Substitutions in an antibody Fv against a phage coil-containing protein

The surface covered by the starting antibody ran from the target's β-strands, including the long C-terminal one, across to one side of a helix, and mixed exposed aromatic side chains with acidic and basic patches. The target was a coil-containing protein from an unclassified Caudoviricetes phage, possibly a single domain of it. All structures and outcomes here were predicted computationally, and none was tested in the laboratory.

Target sequence: MFIYTVVLEDWSFGELNDAAKYAEFDNPEEAFALHDEIDGVMESNGTGDHLFEGKLYDSVDVKVSRKK

Starting Fv: VH: QVQLKESGPGLVAPSQSLSITCTVSGFSLTHAHMNWVRQPPEKGLEWLGMITNNGIKRYNSALKSRLSITKDNSKSQVFLKMNSLQTDDTARYYCAMALRNDVLDYWGQGTLVTVSA VL: NIMMTQSPSSLAVSAGEKVTMSCKSSQSLLDELFDVILLAWYQQKPGQSPKLLIYWADERESGVPDRFTGSGSGTDFTLTINSVQTEDLAVYYCHQSLGKWTFGGGTKLEIK

Backbone model:
Amino acid sequence: MFIYTVVLEDWSFGELNDAAKYAEFDNPEEAFALHDEIDGVMESNGTGDHLFEGKLYDSVDVKVSRKK
Amino acid sequence: QVQLKESGPGLVAPSQSLSITCTVSGFSLTHAHMNWVRQPPEKGLEWLGMITNNGIKRYNSALKSRLSITKDNSKSQVFLKMNSLQTDDTARYYCAMALRNDVLDYWGQGTLVTVSA
Amino acid sequence: NIMMTQSPSSLAVSAGEKVTMSCKSSQSLLDELFDVILLAWYQQKPGQSPKLLIYWADERESGVPDRFTGSGSGTDFTLTINSVQTEDLAVYYCHQSLGKWTFGGGTKLEIK
Repeated sequence: MFIYTVVLEDWSFGELNDAAKYAEFDNPEEAFALHDEIDGVMESNGTGDHLFEGKLYDSVDVKVSRKK
Repeated sequence: QVQLKESGPGLVAPSQSLSITCTVSGFSLTHAHMNWVRQPPEKGLEWLGMITNNGIKRYNSALKSRLSITKDNSKSQVFLKMNSLQTDDTARYYCAMALRNDVLDYWGQGTLVTVSA
Repeated sequence: NIMMTQSPSSLAVSAGEKVTMSCKSSQSLLDELFDVILLAWYQQKPGQSPKLLIYWADERESGVPDRFTGSGSGTDFTLTINSVQTEDLAVYYCHQSLGKWTFGGGTKLEIK
């Protein structure tokens, strides 16, 4: 079975520099809804960044992984 | 259902540029990573690059100087441009969609591009 | 870049026989954040686009017959077909998505 993780990403020079799990869902629609909300915040805040736990992230994704 | 369709020029002269359009239906480009893969006749698959859901681009290092991948989310189209074509760039060019953990879940039928002197 | 080496480059077997093919990566394909192995297998039948068979090294994609089994970890991976059918005539490619994406060179399976 699948887990759908909303992941914050930091891209530097076209390479993925860091990634952090933001939230996990059993339901992909909930994960994409949160993804869209965060993406909208990034677009609206003028810098394109999202602050999380003291670090800036410039991209958001939904990753699928194995449910344990 | 997700469908991908490539549209390209067919025949291109050496030193010219290639432009291919991938039209996507059944899924949003803001939720998927779109990839380009080519296959020369009688040879294996070569990944060219990708554009992420957020518009970040990655390219095959050997080809990076000649490649440009862009998209238009509102038209559900992904574009490949490749400059300075040579005869060994003759291949079938595929677009492919990654939905889960960076696997290519859906593939187009591919479009043949022949580079002929 | 992560190199992907497949062997053998080709083989021919009779229908009903067991087939095993190898894929080796130049480094581990484990994504430690998500605890999945970023190794996939694709089947390409003559004249067709590639089709996903196996993801995360050992998970079958929906609609893939259970005669196809992926296995392995670390850098050594295997695709097994436990009773080859005539429709399994194809080239099989392994693929990694941990780094910049790469395919193996392919294994061509022919049916005698």

Numbering is sequential along each chain. Antibody residues are marked heavy or light, and unmarked residues belong to the target. Each variant was built on and compared with the parent, the best design at that point.

1. The first variant had leucine in place of heavy Asn53, a CDR-H2 residue that hydrogen-bonded to His35 and the Val60 backbone. The substitution was predicted to be neutral and was not kept. Leucine lay against His35 and Asp61, so added packing may have offset the lost hydrogen bonds.

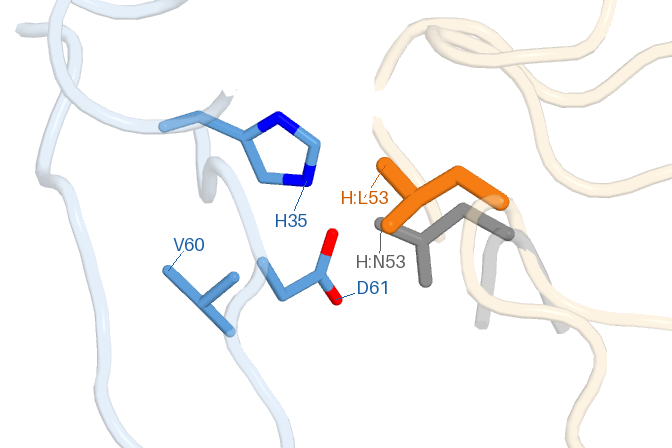
Leucine in place of heavy Asn53 near His35, Val60 and Asp61, with the old side chain gray, the new one orange and target residues blue. These views use one predicted model apiece and draw its polar contacts as dashes; only those that persist from model to model count as bonds in the text.

2. Arginine in place of heavy Thr30 altered a CDR-H1 position that only grazed His35. The predicted effect was neutral, and the parent stood. Arginine formed a salt bridge with Glu43, but an ion pair at the rim probably gains little over contact with water.

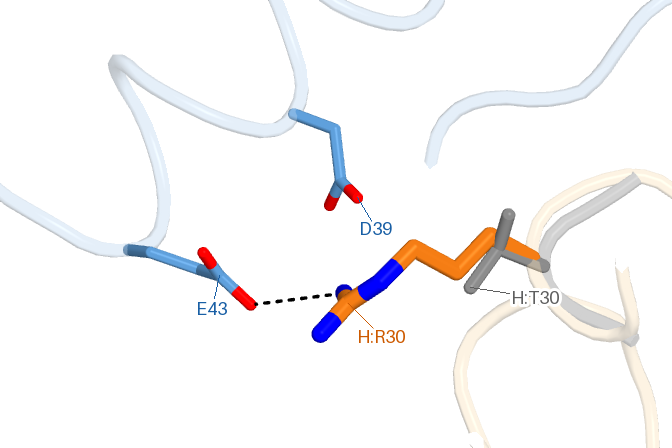
Arginine in place of heavy Thr30, with Asp39 and Glu43.

3. This variant combined valine in place of heavy Ile56, which rested on Trp11, with isoleucine in place of light Phe34, whose CDR-L1 ring lay among Thr5, Val7, Lys21, Lys63 and Ser65. Together they were predicted to be neutral, and neither was retained. Valine still met Trp11, while isoleucine kept only Lys63, and the heavy Asp102 salt bridge to Lys63 disappeared. Light Leu33 now reached Val7, perhaps partly compensating for the missing ring.

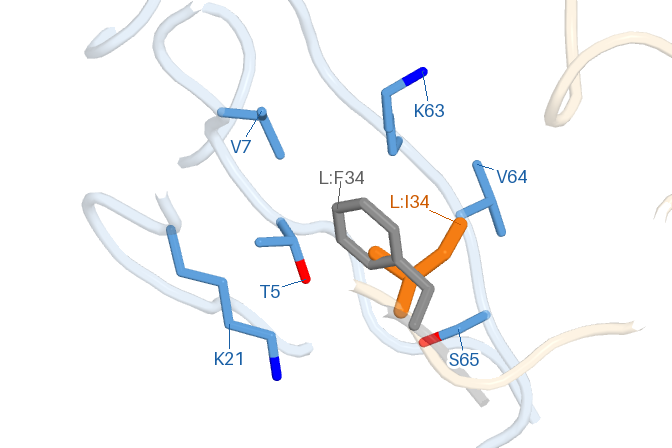
Isoleucine in place of light Phe34, with Thr5, Val7, Lys21, Lys63, Val64 and Ser65.

4. Asparagine went in place of heavy Lys57, which brushed Gly14 from CDR-H2. Predicted to be neutral, it left the parent unchanged. Asparagine made the same marginal contact, suggesting that this side chain contributed little.

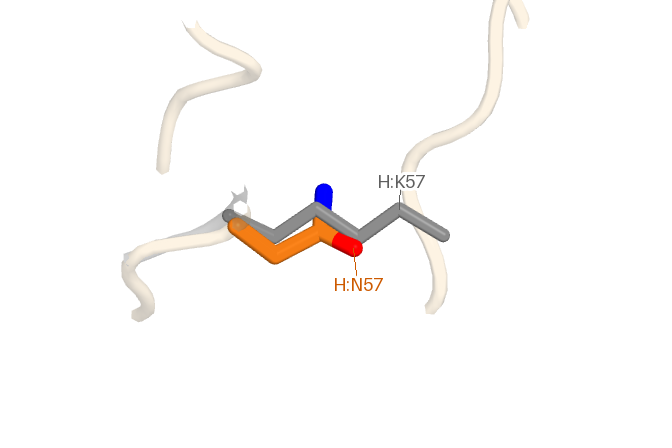
Asparagine in place of heavy Lys57, with no target residue near enough to draw.

5. Glycine in place of light Asp35, which had no consistent target contact, accompanied leucine in place of light Asp58, a CDR-L2 salt-bridge partner of Arg66. The pair was predicted to be deleterious and was dropped. Neither new residue engaged the target, and CDR-L1 lost its contacts with Ser65 and its backbone hydrogen bond to Lys21. The missing charge, a loop loosened by glycine, or both could have been responsible.

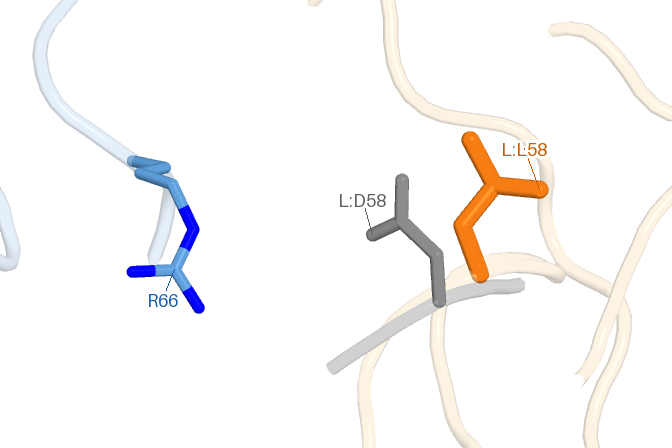
Leucine in place of light Asp58, with Arg66.

6. In CDR-H3, alanine was put in place of heavy Asn101, which skimmed Lys63 and Val64. The prediction was neutral, so asparagine stayed. Alanine still grazed Val64, and the amide had apparently supplied little. Light Tyr55 lost its packing with Phe2, as did light Glu59 with Arg66, at no evident cost.

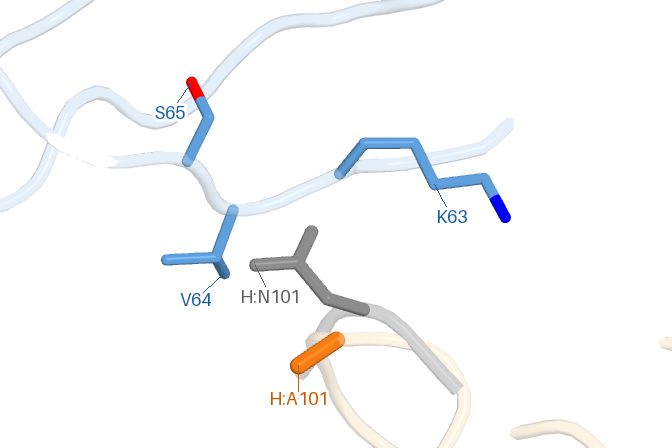
Alanine in place of heavy Asn101, with Lys63, Val64 and Ser65.

7. The next variant carried serine in place of heavy Arg58, which lay on Trp11 and paired with Glu15, and arginine in place of the lightly engaged heavy Asn101. This combination was predicted to be beneficial and became the parent. Serine sat against Gly14 and hydrogen-bonded to its backbone, while the new arginine leaned on Val64. Neighbouring heavy Arg100 gained contact with Phe32, Val62 and Lys63. A closer fit of both loops plausibly outweighed the lost salt bridge, though neither substitution could be credited alone.

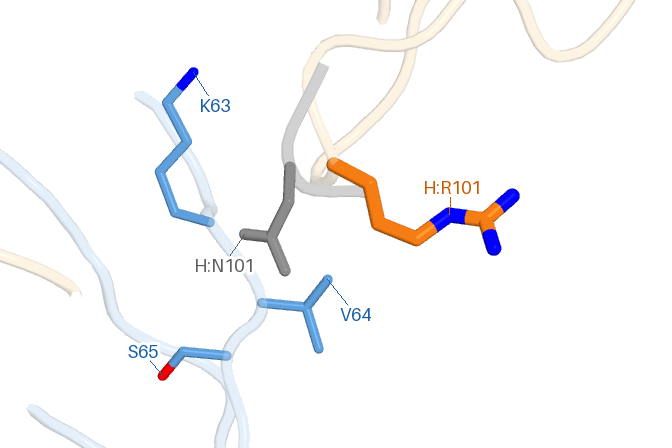
Arginine in place of heavy Asn101, with Lys63, Val64 and Ser65.

8. Leucine was then tried in place of heavy Arg101, whose side chain lay along Val64. It was predicted to be deleterious, and arginine remained. Leucine itself contacted Lys63, Val64 and Ser65, but heavy Arg100 lost its hold on Phe32, Val62 and Lys63. Arginine at heavy 101 may therefore have mattered for how it seated the loop, more than for its own packing.

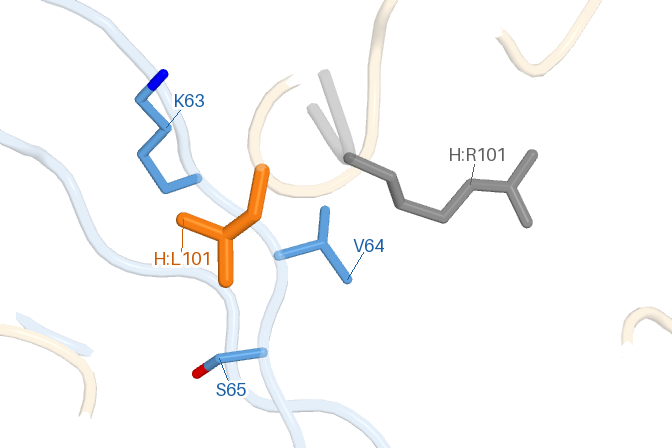
Leucine in place of heavy Arg101, with Lys63, Val64 and Ser65.

9. Lysine in place of heavy Ser58 replaced the hydroxyl bonded to the Gly14 backbone. With a deleterious predicted effect, this variant was set aside. Lysine reached Trp11, as the original arginine had, but gave up Gly14, and light Lys100 came away from Glu15. A short polar side chain seemed to fit this target loop better than a long basic one.

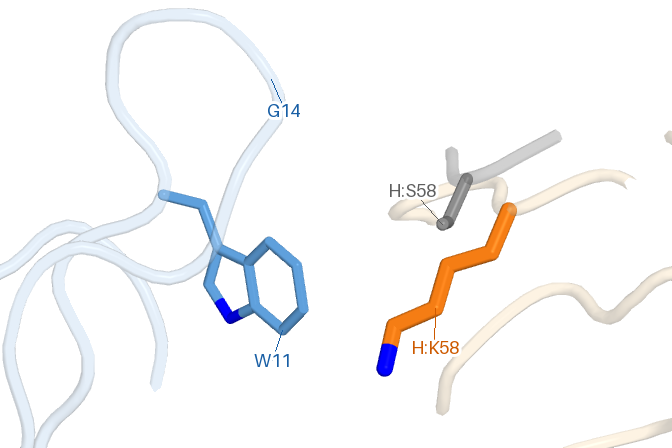
Lysine in place of heavy Ser58, with Trp11 and Gly14.

10. Valine in place of heavy His33, the CDR-H1 hydrogen-bond partner of Asp61, came with arginine in place of light Tyr55, a framework residue at the fringe of Phe2. The variant was predicted to be strongly deleterious and was discarded. Neither replacement made a lasting target contact. Heavy Arg101 left Val64 for salt bridges with Glu9 and Asp61, and heavy Arg100 lost its backbone hydrogen bond to Val64. Leaving Asp61 without histidine may have drawn CDR-H3 out of position, although the light-chain substitution could also have contributed.

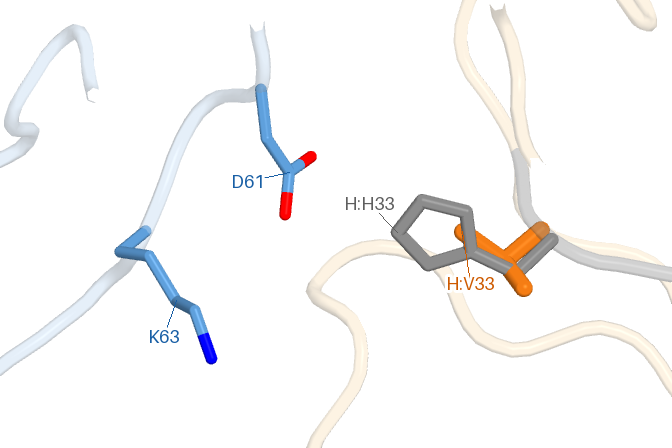
Valine in place of heavy His33, with Asp61 and Lys63.

11. Leucine in place of heavy Ile56, beside Trp11, was paired with tyrosine in place of light Glu59, which lay against Arg66 and formed a salt bridge with it. The predicted outcome was deleterious, and the parent was retained. Both new residues still touched their partners, but that salt bridge was gone and heavy Ser58 lost Gly14. Either loss might explain the result, which a new ion pair between light Lys100 and Glu15 did not rescue.

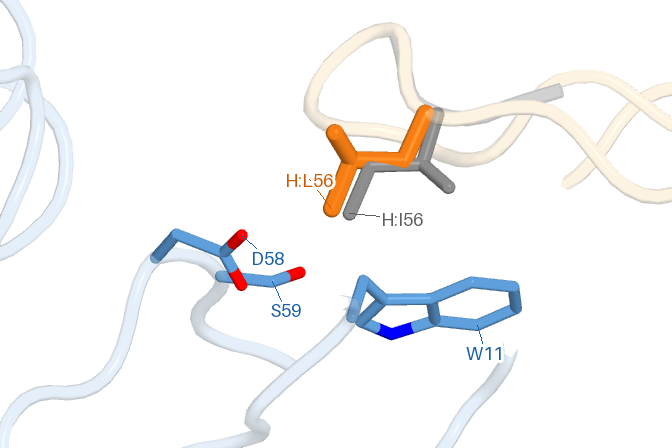
Leucine in place of heavy Ile56, with Trp11, Asp58 and Ser59.

12. Glutamate in place of light Val36 changed a CDR-L1 residue that by then only brushed Ser65 and Arg66. This substitution was predicted to be beneficial and was carried forward. Glutamate lay against both, hydrogen-bonded to the Arg66 backbone and formed salt bridges with Arg66 and Lys68. Light Lys100 also paired with Glu15. A longer, acidic side chain probably suited the basic C-terminus as valine could not.

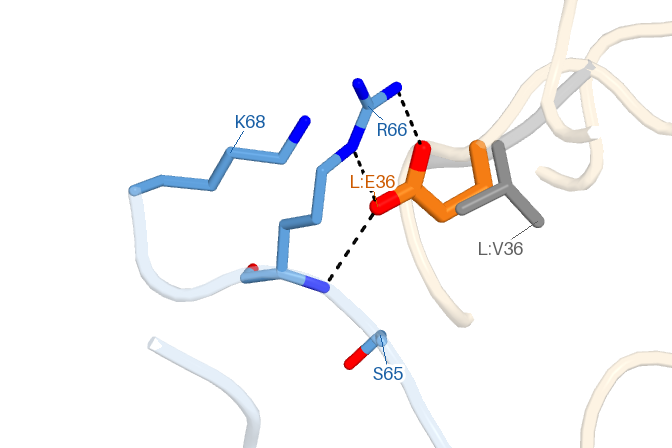
Glutamate in place of light Val36, with Ser65, Arg66 and Lys68.

13. Tryptophan was placed at light 34 in place of light Phe34, the ring surrounded by Thr5, Val7, Lys21, Lys63 and Ser65. Predicted to be deleterious, it was not adopted. The indole kept those neighbours except Ser65, which light Glu36 also lost, and heavy-chain packing with Gly14 and Phe32 lapsed. Since the smaller isoleucine had been tolerated in variant 3, excess bulk was the likely problem.

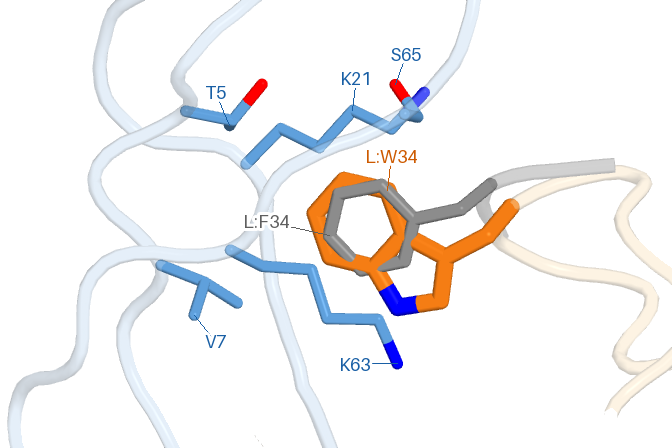
Tryptophan in place of light Phe34, with Thr5, Val7, Lys21, Lys63 and Ser65.

14. Tyrosine in place of heavy Leu99 enlarged a CDR-H3 residue with no regular target contact. The result was neutral in the prediction, and leucine stayed. Tyrosine just reached Phe32, Asp61 and Val62, while heavy Arg100 lost Phe32, Val62 and Lys63. Similar losses had accompanied a deleterious result in variant 8, so the contacts did not fully explain this one.

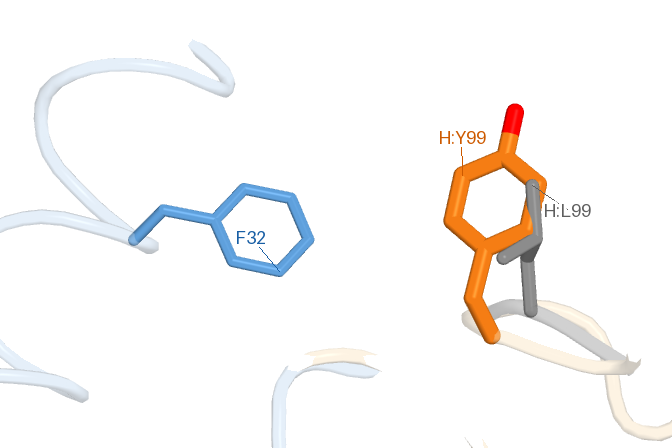
Tyrosine in place of heavy Leu99, with Phe32.

15. Asparagine in place of heavy His33, the partner of Asp61, was combined with glutamine in place of light Trp56, which spread from CDR-L2 over Phe2, Val64, Ser65 and Arg66. The two were predicted to be deleterious together and were rejected. Asparagine preserved the Asp61 hydrogen bond, whereas glutamine merely grazed Lys63. Losing the broad indole surface was a plausible cause, but heavy Asn54 also lost its bonds to Asp39 and Val60, so the blame could not be assigned.

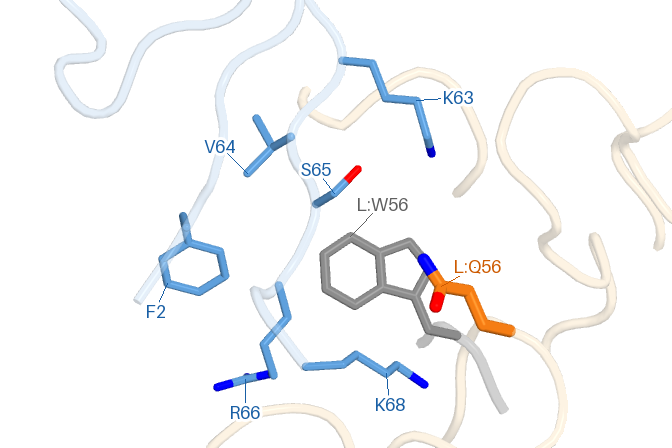
Glutamine in place of light Trp56, with Phe2, Lys63, Val64, Ser65, Arg66 and Lys68.

16. Threonine went in place of heavy Arg100, which contacted Tyr4, Phe32, Val62, Lys63 and Val64 and shared a backbone hydrogen bond with Val64. The prediction was beneficial, making this variant the parent. Threonine kept all of these except Tyr4, and heavy Asp102 now lay against Lys63. A compact β-branched residue may have steadied the backbone pairing while removing a positive charge from a largely nonpolar patch.

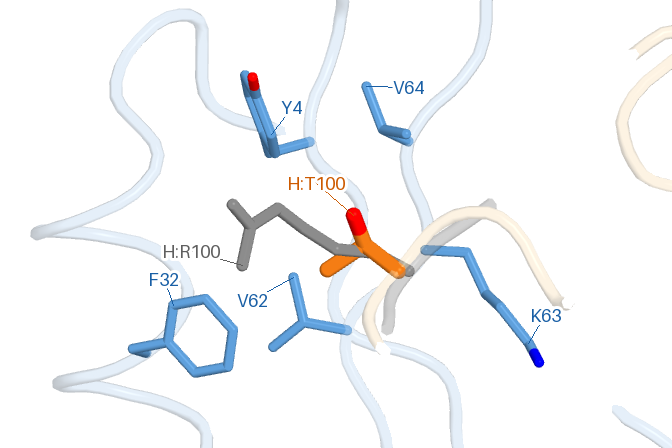
Threonine in place of heavy Arg100, with Tyr4, Phe32, Val62, Lys63 and Val64.

17. Histidine in place of heavy Asp102 removed a CDR-H3 carboxylate that paired with Lys63 but also sat near the like-charged Asp61. The exchange was predicted to be neutral, and aspartate was kept. Histidine hydrogen-bonded to Asp61 and still touched Lys63, so relief of repulsion may have balanced the lost salt bridge.

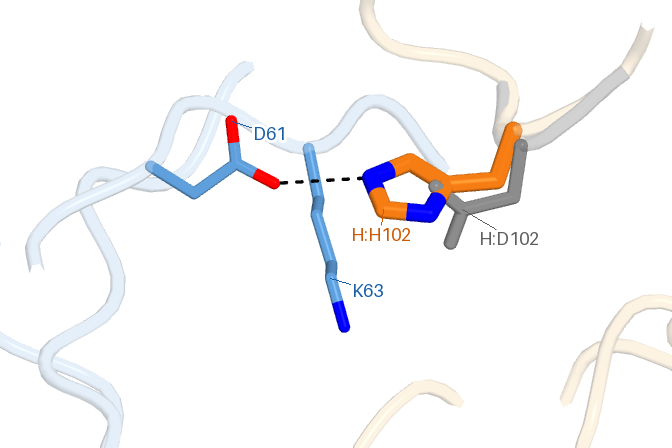
Histidine in place of heavy Asp102, with Asp61 and Lys63.

The best design overall was variant 16, carrying heavy Ser58, heavy Thr100, heavy Arg101 and light Glu36. It was predicted to be far better than the start, with a confidently modelled interface, although the Lys68 salt bridge of variant 12 did not persist in it.

Final Fv: VH: QVQLKESGPGLVAPSQSLSITCTVSGFSLTHAHMNWVRQPPEKGLEWLGMITNNGIKSYNSALKSRLSITKDNSKSQVFLKMNSLQTDDTARYYCAMALTRDVLDYWGQGTLVTVSA VL: NIMMTQSPSSLAVSAGEKVTMSCKSSQSLLDELFDEILLAWYQQKPGQSPKLLIYWADERESGVPDRFTGSGSGTDFTLTINSVQTEDLAVYYCHQSLGKWTFGGGTKLEIK

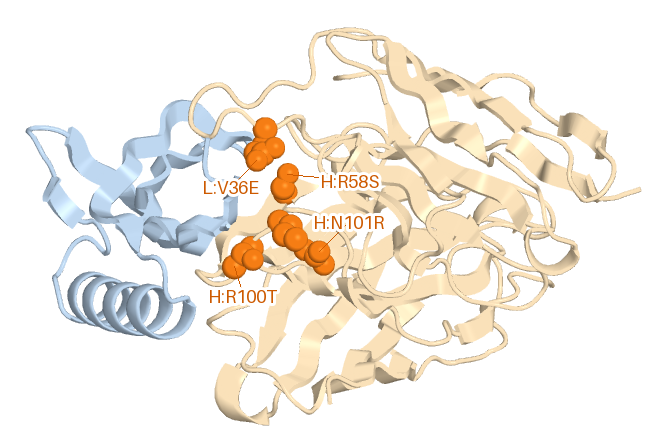
The final complex, with the target pale blue, the antibody pale orange and side chains that differ from the start as orange spheres.

The predictions favored a binder built around the target's C-terminal strand. In CDR-H3, that meant compact threonine at heavy 100, with its backbone bonded to Val64, and arginine rather than leucine at heavy 101. They favored acidic residues around Arg66, most clearly at light 36 and, on the evidence of paired substitutions, at light 58 and 59. Paired substitutions also argued for keeping a hydrogen-bond donor to Asp61 at heavy 33 and the broad ring of light Trp56. Toward Gly14 and Trp11, small polar serine at heavy 58 sat well beside an aliphatic residue at heavy 56. The predictions argued against lysine at heavy 58 and a ring larger than phenylalanine at light 34, and gave no reward for the changes tried at the peripheral positions heavy 30 and 57.